# Fitting an antibody to small, acid-soluble spore protein H

How can one binder satisfy a surface where leucines and a tyrosine lie beside glutamates and exposed backbone? Nonpolar groups gain from being covered, while polar groups need new partners when they lose contact with water. This is the problem posed by small, acid-soluble spore protein H from Bacillaceae, or the portion of it shown here.

Target sequence: MRQEVIIIDIQRAQEIMNATNKINVHYRGIPVYLQEVHTNTKTATILPLDELNNEQVVDLDGLFETGP

Starting antibody Fv: VH: QVQLVQSGAEVKKPGSSVKVSCKASGGTFSSHGISWVRQAPGQGLEWMGGISISEGITNYAQKFQGRVTITADESTSTAYMELSSLRSEDTAVYYCARGTGSSTGRAFDYWGRGTLVTVSS VL: DIQMTQSPSTLSASVGDRVTITCRASEGVLFAVAWYQQKPGKAPKLLIYKASILQSGVPSRFSGSRSGTEFTLTISSLQPDDFATYYCQQHYNNRPTFGGGTKVEIK

The two are predicted to dock like this:
Amino acid sequence: MRQEVIIIDIQRAQEIMNATNKINVHYRGIPVYLQEVHTNTKTATILPLDELNNEQVVDLDGLFETGP
Amino acid sequence: QVQLVQSGAEVKKPGSSVKVSCKASGGTFSSHGISWVRQAPGQGLEWMGGISISEGITNYAQKFQGRVTITADESTSTAYMELSSLRSEDTAVYYCARGTGSSTGRAFDYWGRGTLVTVSS
Amino acid sequence: DIQMTQSPSTLSASVGDRVTITCRASEGVLFAVAWYQQKPGKAPKLLIYKASILQSGVPSRFSGSRSGTEFTLTISSLQPDDFATYYCQQHYNNRPTFGGGTKVEIK
Repeated sequence: MRQEVIIIDIQRAQEIMNATNKINVHYRGIPVYLQEVHTNTKTATILPLDELNNEQVVDLDGLFETGP
Repeated sequence: QVQLVQSGAEVKKPGSSVKVSCKASGGTFSSHGISWVRQAPGQGLEWMGGISISEGITNYAQKFQGRVTITADESTSTAYMELSSLRSEDTAVYYCARGTGSSTGRAFDYWGRGTLVTVSS
Repeated sequence: DIQMTQSPSTLSASVGDRVTITCRASEGVLFAVAWYQQKPGKAPKLLIYKASILQSGVPSRFSGSRSGTEFTLTISSLQPDDFATYYCQQHYNNRPTFGGGTKVEIK
């Protein structure tokens, strides 16, 4: 199966936060859960899927999504 | 210490609207989401909707879409929930709750005492 | 919306008992489940979030766990203060939903 990589800008990040379906998001190749989007700072709060207690604030430009 | 102070109990007639307020103190208002959760007598908790104050984004439960409006006023640190077209089954305690982060999809770490809204003819 | 199916609806127990309450999500929510305690006439109180992280000030006899889409709240040794109604909540998406509740009563 072919994997598509989609750059996440502010508008797309907000769509992901409001989606009714799970959207796969990665930060520097690591799968993450997108908790929050901070448009004023162009950052997001993410949670690495293998670390329940490691919430991180990262720049949006480090996030991308992969298609199903 | 964070406190959420809600407006007082209301008695309403079917077909009318109610607007409940929730004033936050003791924390950073704009860095957290505010949600509204109701509980009918003898029933469970039901999320109605919430607002991400910093983003100005509202989300509503499907059941309430079109009847509920949630707003916030940063200058007074107050959130509001307005429910229109009231029916007797809307009789419930309405809680405001603060999320652990800025989105509406967080756990709720602080709660108001609740506002009883009674809908009767 | 994601449904949270909570069981049992009512549970009778004695002081000192180990109590378990189960909540199942209708779809994947990862670890994003919280547990609340509510006493009559009071607002709910957050106990656990992210399935297993204890909220500050909550006694260590409370714990949470996850197996797939099934989440469990455990009270290792029930105390008199623990007779209450408990709710699970998914906080995975921007439309969180609650389970139906479990009333823990004195046997």

All structures and binding effects described here come from computation rather than experiment. The prefixes H: and L: mark the antibody's heavy and light chains, each numbered sequentially, and residues without a prefix belong to the target. Each mutant is made from the incumbent, the best design so far, and compared with it.

## 1. H:S102R

H:Ser102, in CDR-H3, hydrogen-bonds to target Glu36 through both backbone and side chain. Replacing it with arginine is predicted to impair binding. No reliable complex emerges. Although the charge complements glutamate, the long side chain may not fit where serine does.

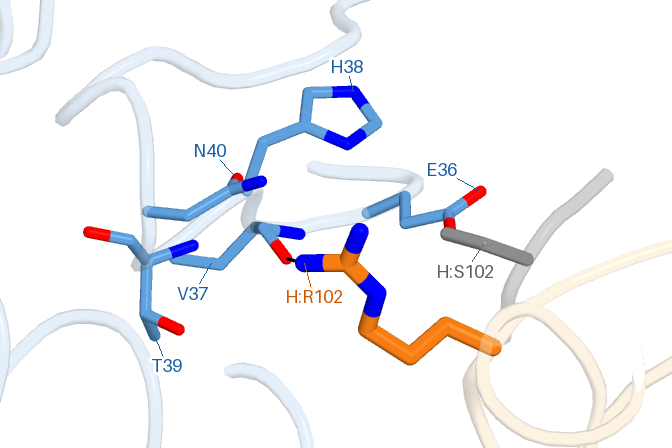
H:S102R near Glu36, Val37 and His38, with the old side chain gray, the new one orange and target residues blue. These views use one predicted model apiece and draw its polar contacts as dashes; the discussion ignores those that don't recur across predictions.

## 2. H:S102V

Valine now replaces the same serine, the partner of Glu36. The calculation disfavors it, and the binding arrangement is again uncertain. Valine is compact but has no hydroxyl, which suggests that modest size alone is insufficient.

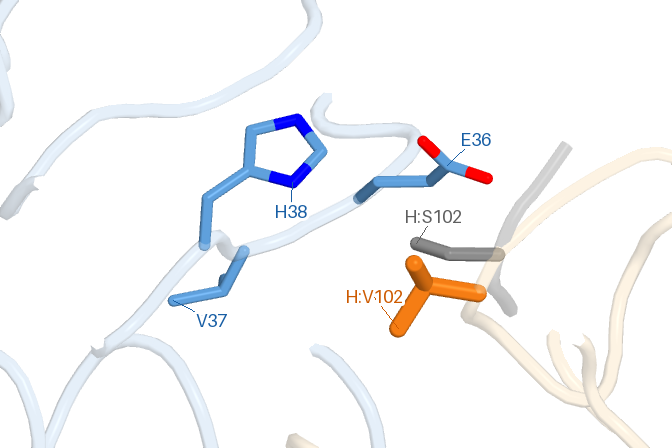
H:S102V beside Glu36, Val37 and His38.

## 3. H:L30H

L:Leu30, in CDR-L1, rests against Tyr33. Histidine here is expected to hurt. The mutant cannot be placed with confidence, but a polar ring plausibly suits this nonpolar contact less well than leucine.

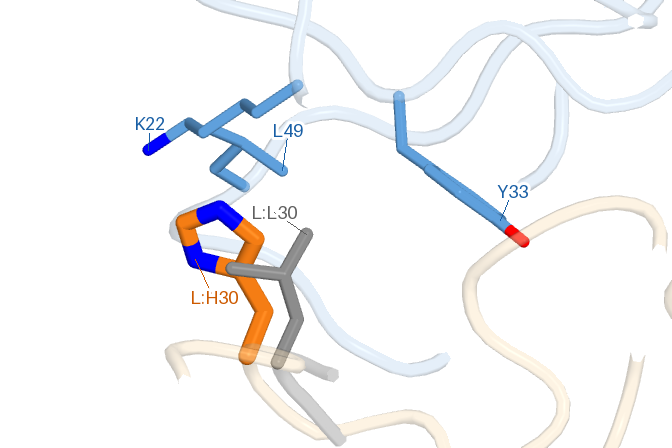
L:L30H with Lys22, Tyr33 and Leu49.

## 4. H:E55S

H:Glu55, in CDR-H2, touches Thr39 and hydrogen-bonds to its backbone and side chain. Shortening it to serine is predicted to improve binding, and this mutant becomes the incumbent.

The antibody shifts on the target. H:Ser55 meets Gln14, H:Ile57 gains contact with Glu15 and Asn18, and H:Asn59 bonds to the Asn18 backbone. Among the losses is the salt bridge from H:Arg106 to target Glu55. A smaller, uncharged residue may let CDR-H2 settle against the helix of this acidic target.

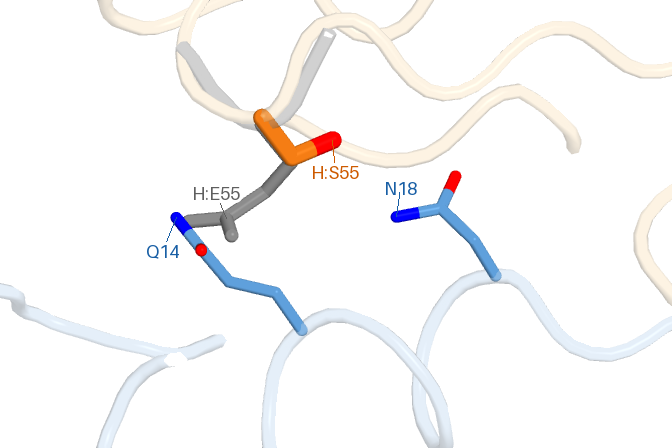
H:E55S near Gln14 and Asn18, with the old binder superimposed on the new pose.

## 5. H:E55S plus L:A32M

The new change is at L:Ala32, in CDR-L1, which makes no steady contact with the target. Methionine is favored by the calculation and is carried forward. It reaches Tyr33, probably using its flexible, nonpolar side chain to cover surface that alanine leaves open.

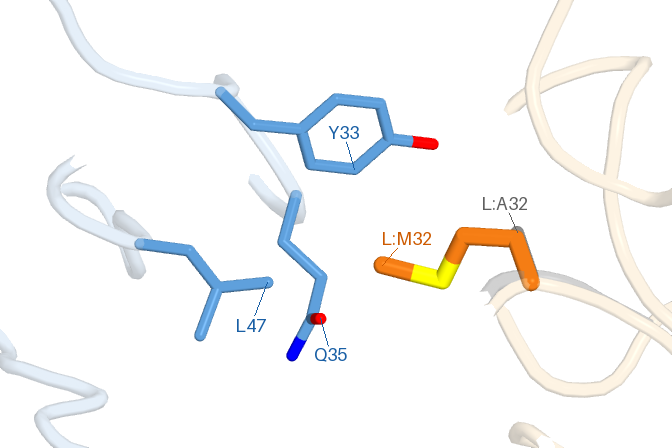
L:A32M among Tyr33, Gln35 and Leu47.

## 6. H:S102R

In the shifted complex, H:Ser102 still makes its hydrogen bonds to Glu36. Arginine, tried in this new setting, is strongly disfavored by the calculation. Once more there is no dependable structure. As with valine, losing a small hydrogen-bonding side chain is a likely cause.

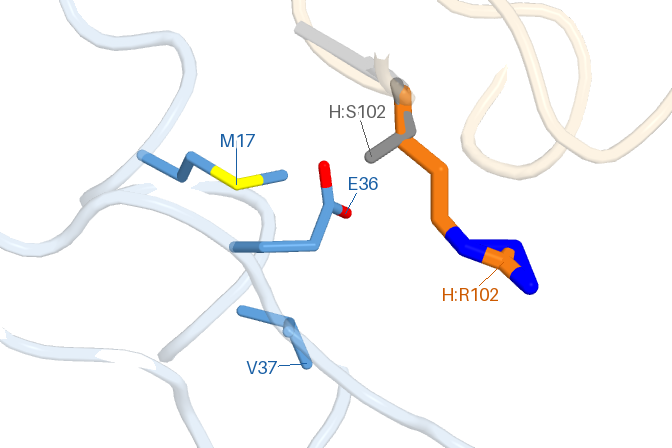
H:S102R superimposed on the earlier design's pose, near Met17, Glu36 and Val37.

## 7. H:E55S and L:A32M plus L:Y92M

The new change is at L:Tyr92, in CDR-L3, which lies against Tyr33 and bonds to it through its own backbone. Methionine is expected to hurt considerably. The backbone bond survives while the side-chain contact disappears, although this need not be the cause of the penalty.

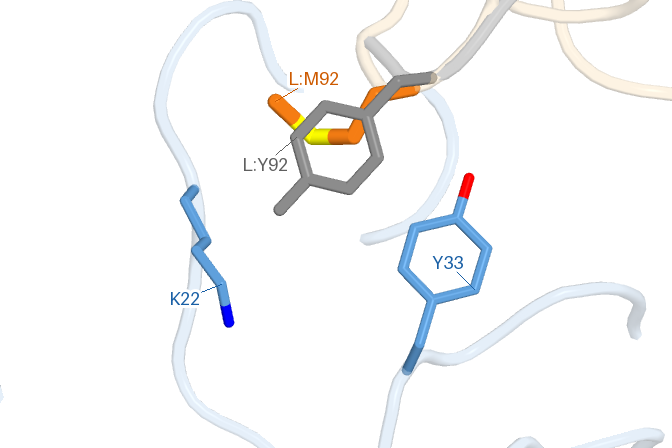
L:Y92M beside Lys22 and Tyr33.

## 8. L:K50G

L:Lys50, in CDR-L2, forms a salt bridge with target Glu55. A change to glycine is predicted to impair binding severely. The complex is poorly defined. Glycine removes the complementary charge and may also loosen the loop.

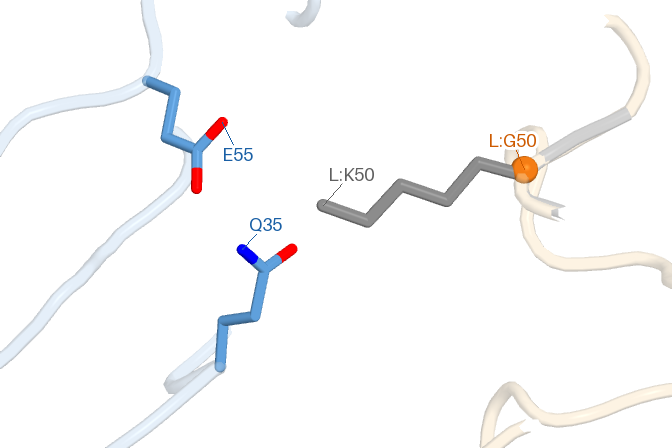
L:K50G superimposed on the earlier design's pose, with Gln35 and Glu55.

## 9. L:Y92D

Aspartate replaces L:Tyr92, whose ring and backbone both engage Tyr33. Predicted binding is about unchanged, so the incumbent stays. Like methionine, aspartate keeps only the backbone bond. The ring therefore appears dispensable, and the contacts do not explain why these two replacements fare so differently.

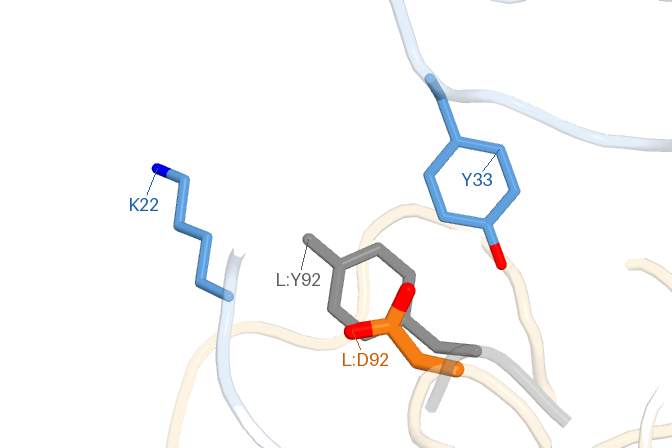
L:Y92D beside Lys22 and Tyr33.

## 10. H:G101E

H:Gly101, in CDR-H3, only grazes Glu36. The calculation disfavors glutamate at this position. The new side chain presses against Glu36, and H:Arg106 loses its salt bridge to that residue while gaining a hydrogen bond to Tyr33. Repulsion between neighboring carboxylates probably outweighs the added contact.

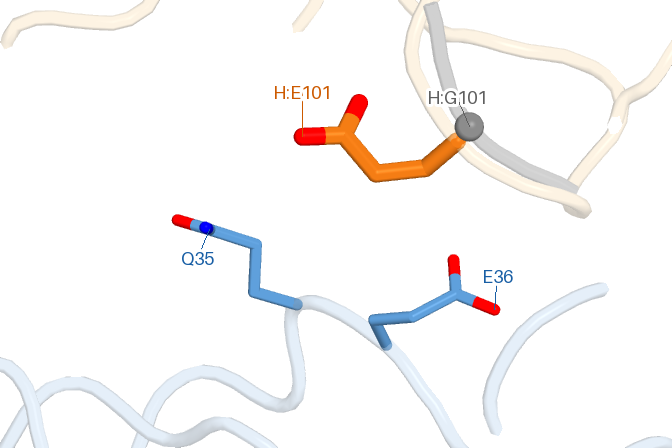
H:G101E next to Gln35 and Glu36.

## 11. H:R106G

H:Arg106, also in CDR-H3, pairs with the charge of Glu36 and bonds to the Gln35 backbone. Cutting it back to glycine is expected neither to help nor to hurt appreciably, and arginine is retained. Glycine makes no lasting target contact. The arginine's interactions may barely repay the cost of immobilizing it and stripping away its water.

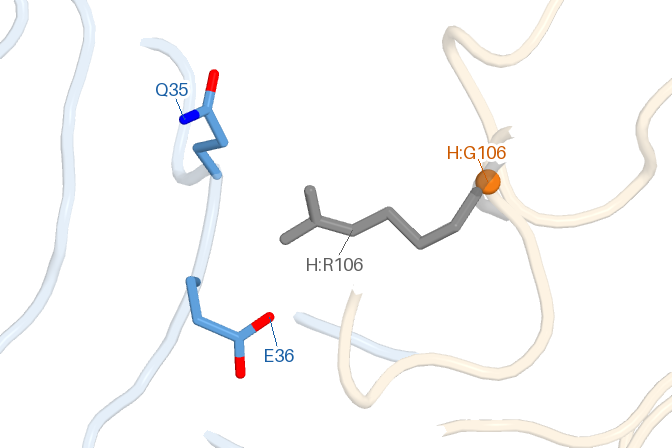
H:R106G near Gln35 and Glu36.

## 12. L:N94D

L:Asn94, in CDR-L3, touches Asn18 and Ala19 and hydrogen-bonds to the backbone from Met17 through Ala19. Aspartate is predicted to impair binding greatly. No convincing placement is found. The change preserves size but may force a negative charge against backbone carbonyls at the end of the helix.

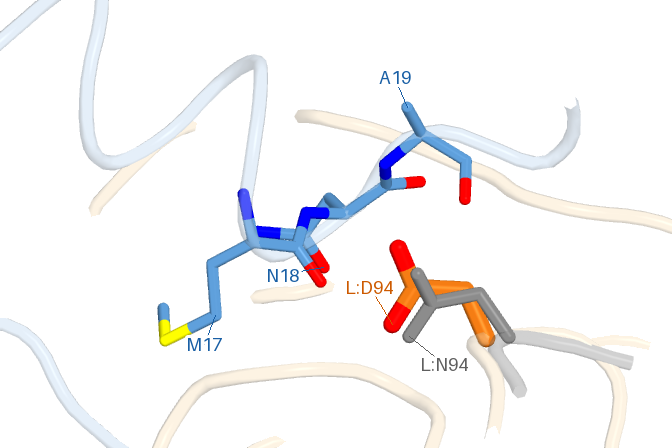
L:N94D superimposed on the earlier design's pose, with Met17, Asn18 and Ala19.

## 13. L:N94A

Alanine replaces the same asparagine, with its bonds to the backbone of Met17, Asn18 and Ala19. The calculation strongly favors this mutant, which becomes the incumbent.

L:Ala94 simply touches Asn18. Elsewhere, H:Ser103 gains a bond to the Met17 backbone and H:Ile57 contacts Gln14, while H:Asn59 loses contact with Thr20 and H:Arg106 gives up its salt bridge to Glu36. A small, neutral side chain may let the neighboring loops fit better, making asparagine's hydrogen bonds worth less than they appear.

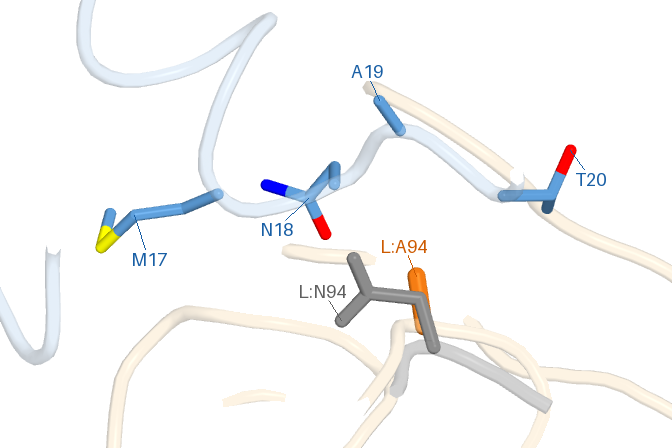
L:N94A alongside Met17, Asn18, Ala19 and Thr20.

## 14. L:A94F

L:Ala94, which contacts only Asn18, is enlarged to phenylalanine. This is expected to hurt. The ring extends to Ala19 and Thr20, but neighboring L:Arg95 loses its contact with Thr20. The extra bulk seems to disrupt the fit more than it adds to it.

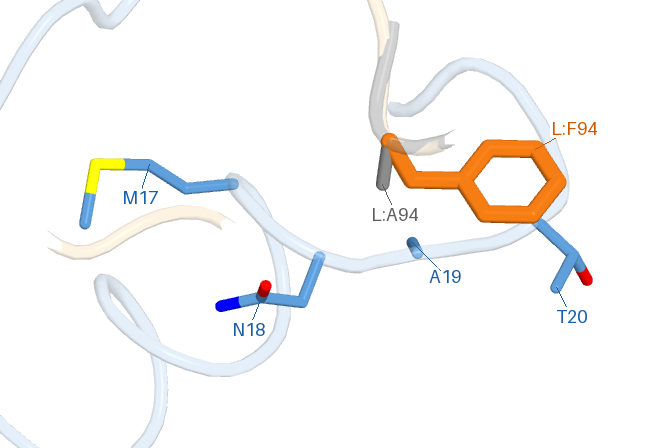
L:A94F alongside Met17, Asn18, Ala19 and Thr20.

## 15. L:A94Y

Tyrosine takes the place of the same alanine beside Asn18. A large loss of binding is predicted. The model yields no trustworthy arrangement, consistent with a confined position where a ring and its hydroxyl are hard to accommodate.

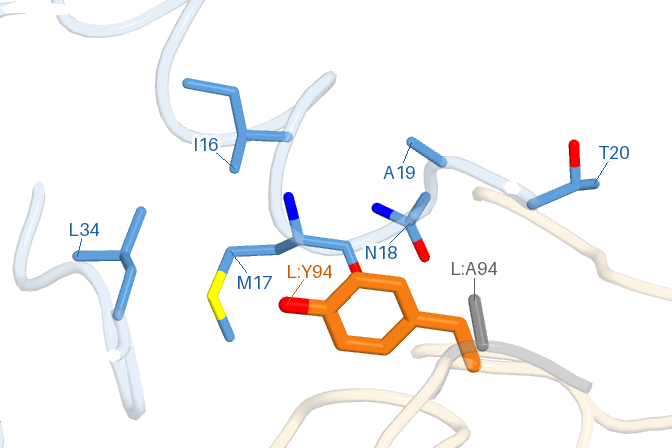
L:A94Y near Ile16 through Thr20 and Leu34.

## 16. L:Y92F

Phenylalanine removes just the hydroxyl from L:Tyr92, the neighbor and backbone partner of Tyr33. The calculation shows no clear preference, and tyrosine stays. Both the ring contact and the backbone bond persist, suggesting that the hydroxyl contributes little.

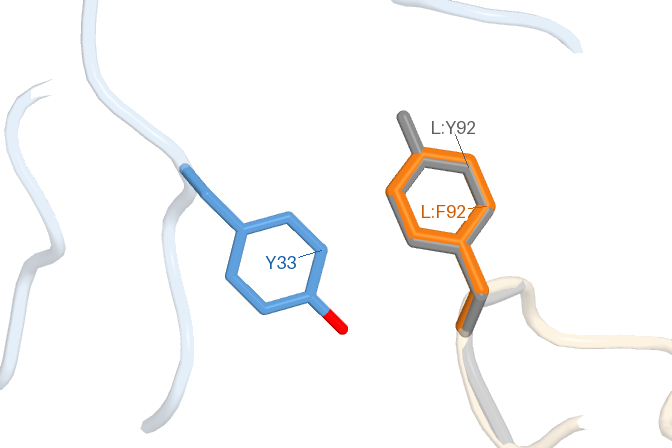
L:Y92F beside Tyr33.

## The resulting design

The best design is mutant 13, which combines H:E55S, L:A32M and L:N94A. It is predicted to bind far better than the starting antibody, and its interface is modelled with confidence.

Final antibody Fv: VH: QVQLVQSGAEVKKPGSSVKVSCKASGGTFSSHGISWVRQAPGQGLEWMGGISISSGITNYAQKFQGRVTITADESTSTAYMELSSLRSEDTAVYYCARGTGSSTGRAFDYWGRGTLVTVSS VL: DIQMTQSPSTLSASVGDRVTITCRASEGVLFMVAWYQQKPGKAPKLLIYKASILQSGVPSRFSGSRSGTEFTLTISSLQPDDFATYYCQQHYNARPTFGGGTKVEIK

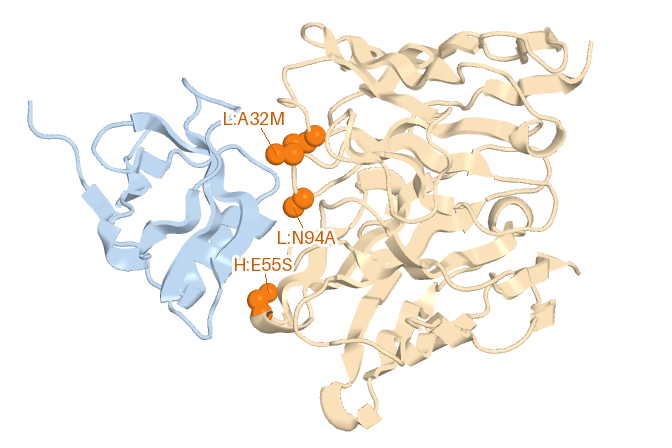
The final complex, with the target pale blue, the binder pale orange and side chains that differ from the start as orange spheres.

## What this target asks of a binder

The predictions favor nonpolar cover for Tyr33, Leu47, Leu49 and Leu52. L:Leu30, L:Phe31 and L:Met32 supply it, and histidine at L:30 is disfavored. L:92 adds a backbone bond to Tyr33, with tyrosine, phenylalanine and aspartate faring alike but methionine doing poorly.

At the target's acidic residues, the calculation prefers the small hydroxyl side chain of H:Ser102 for Glu36 and the positive charge of L:Lys50 for Glu55. Charge pairing alone is an unreliable guide, since arginine is disfavored at H:102 and dispensable at H:106.

Along the helix and loop from Gln14 to Thr20, the predictions favor small, uncharged residues at H:55 and L:94. These appear to leave room for H:Ile57, H:Asn59, H:Ser103 and H:Thr104 to engage the helix. The changes to avoid, by these predictions, include an acid at H:101, aspartate or an aromatic ring at L:94, and loss of the H:102 serine or L:50 lysine.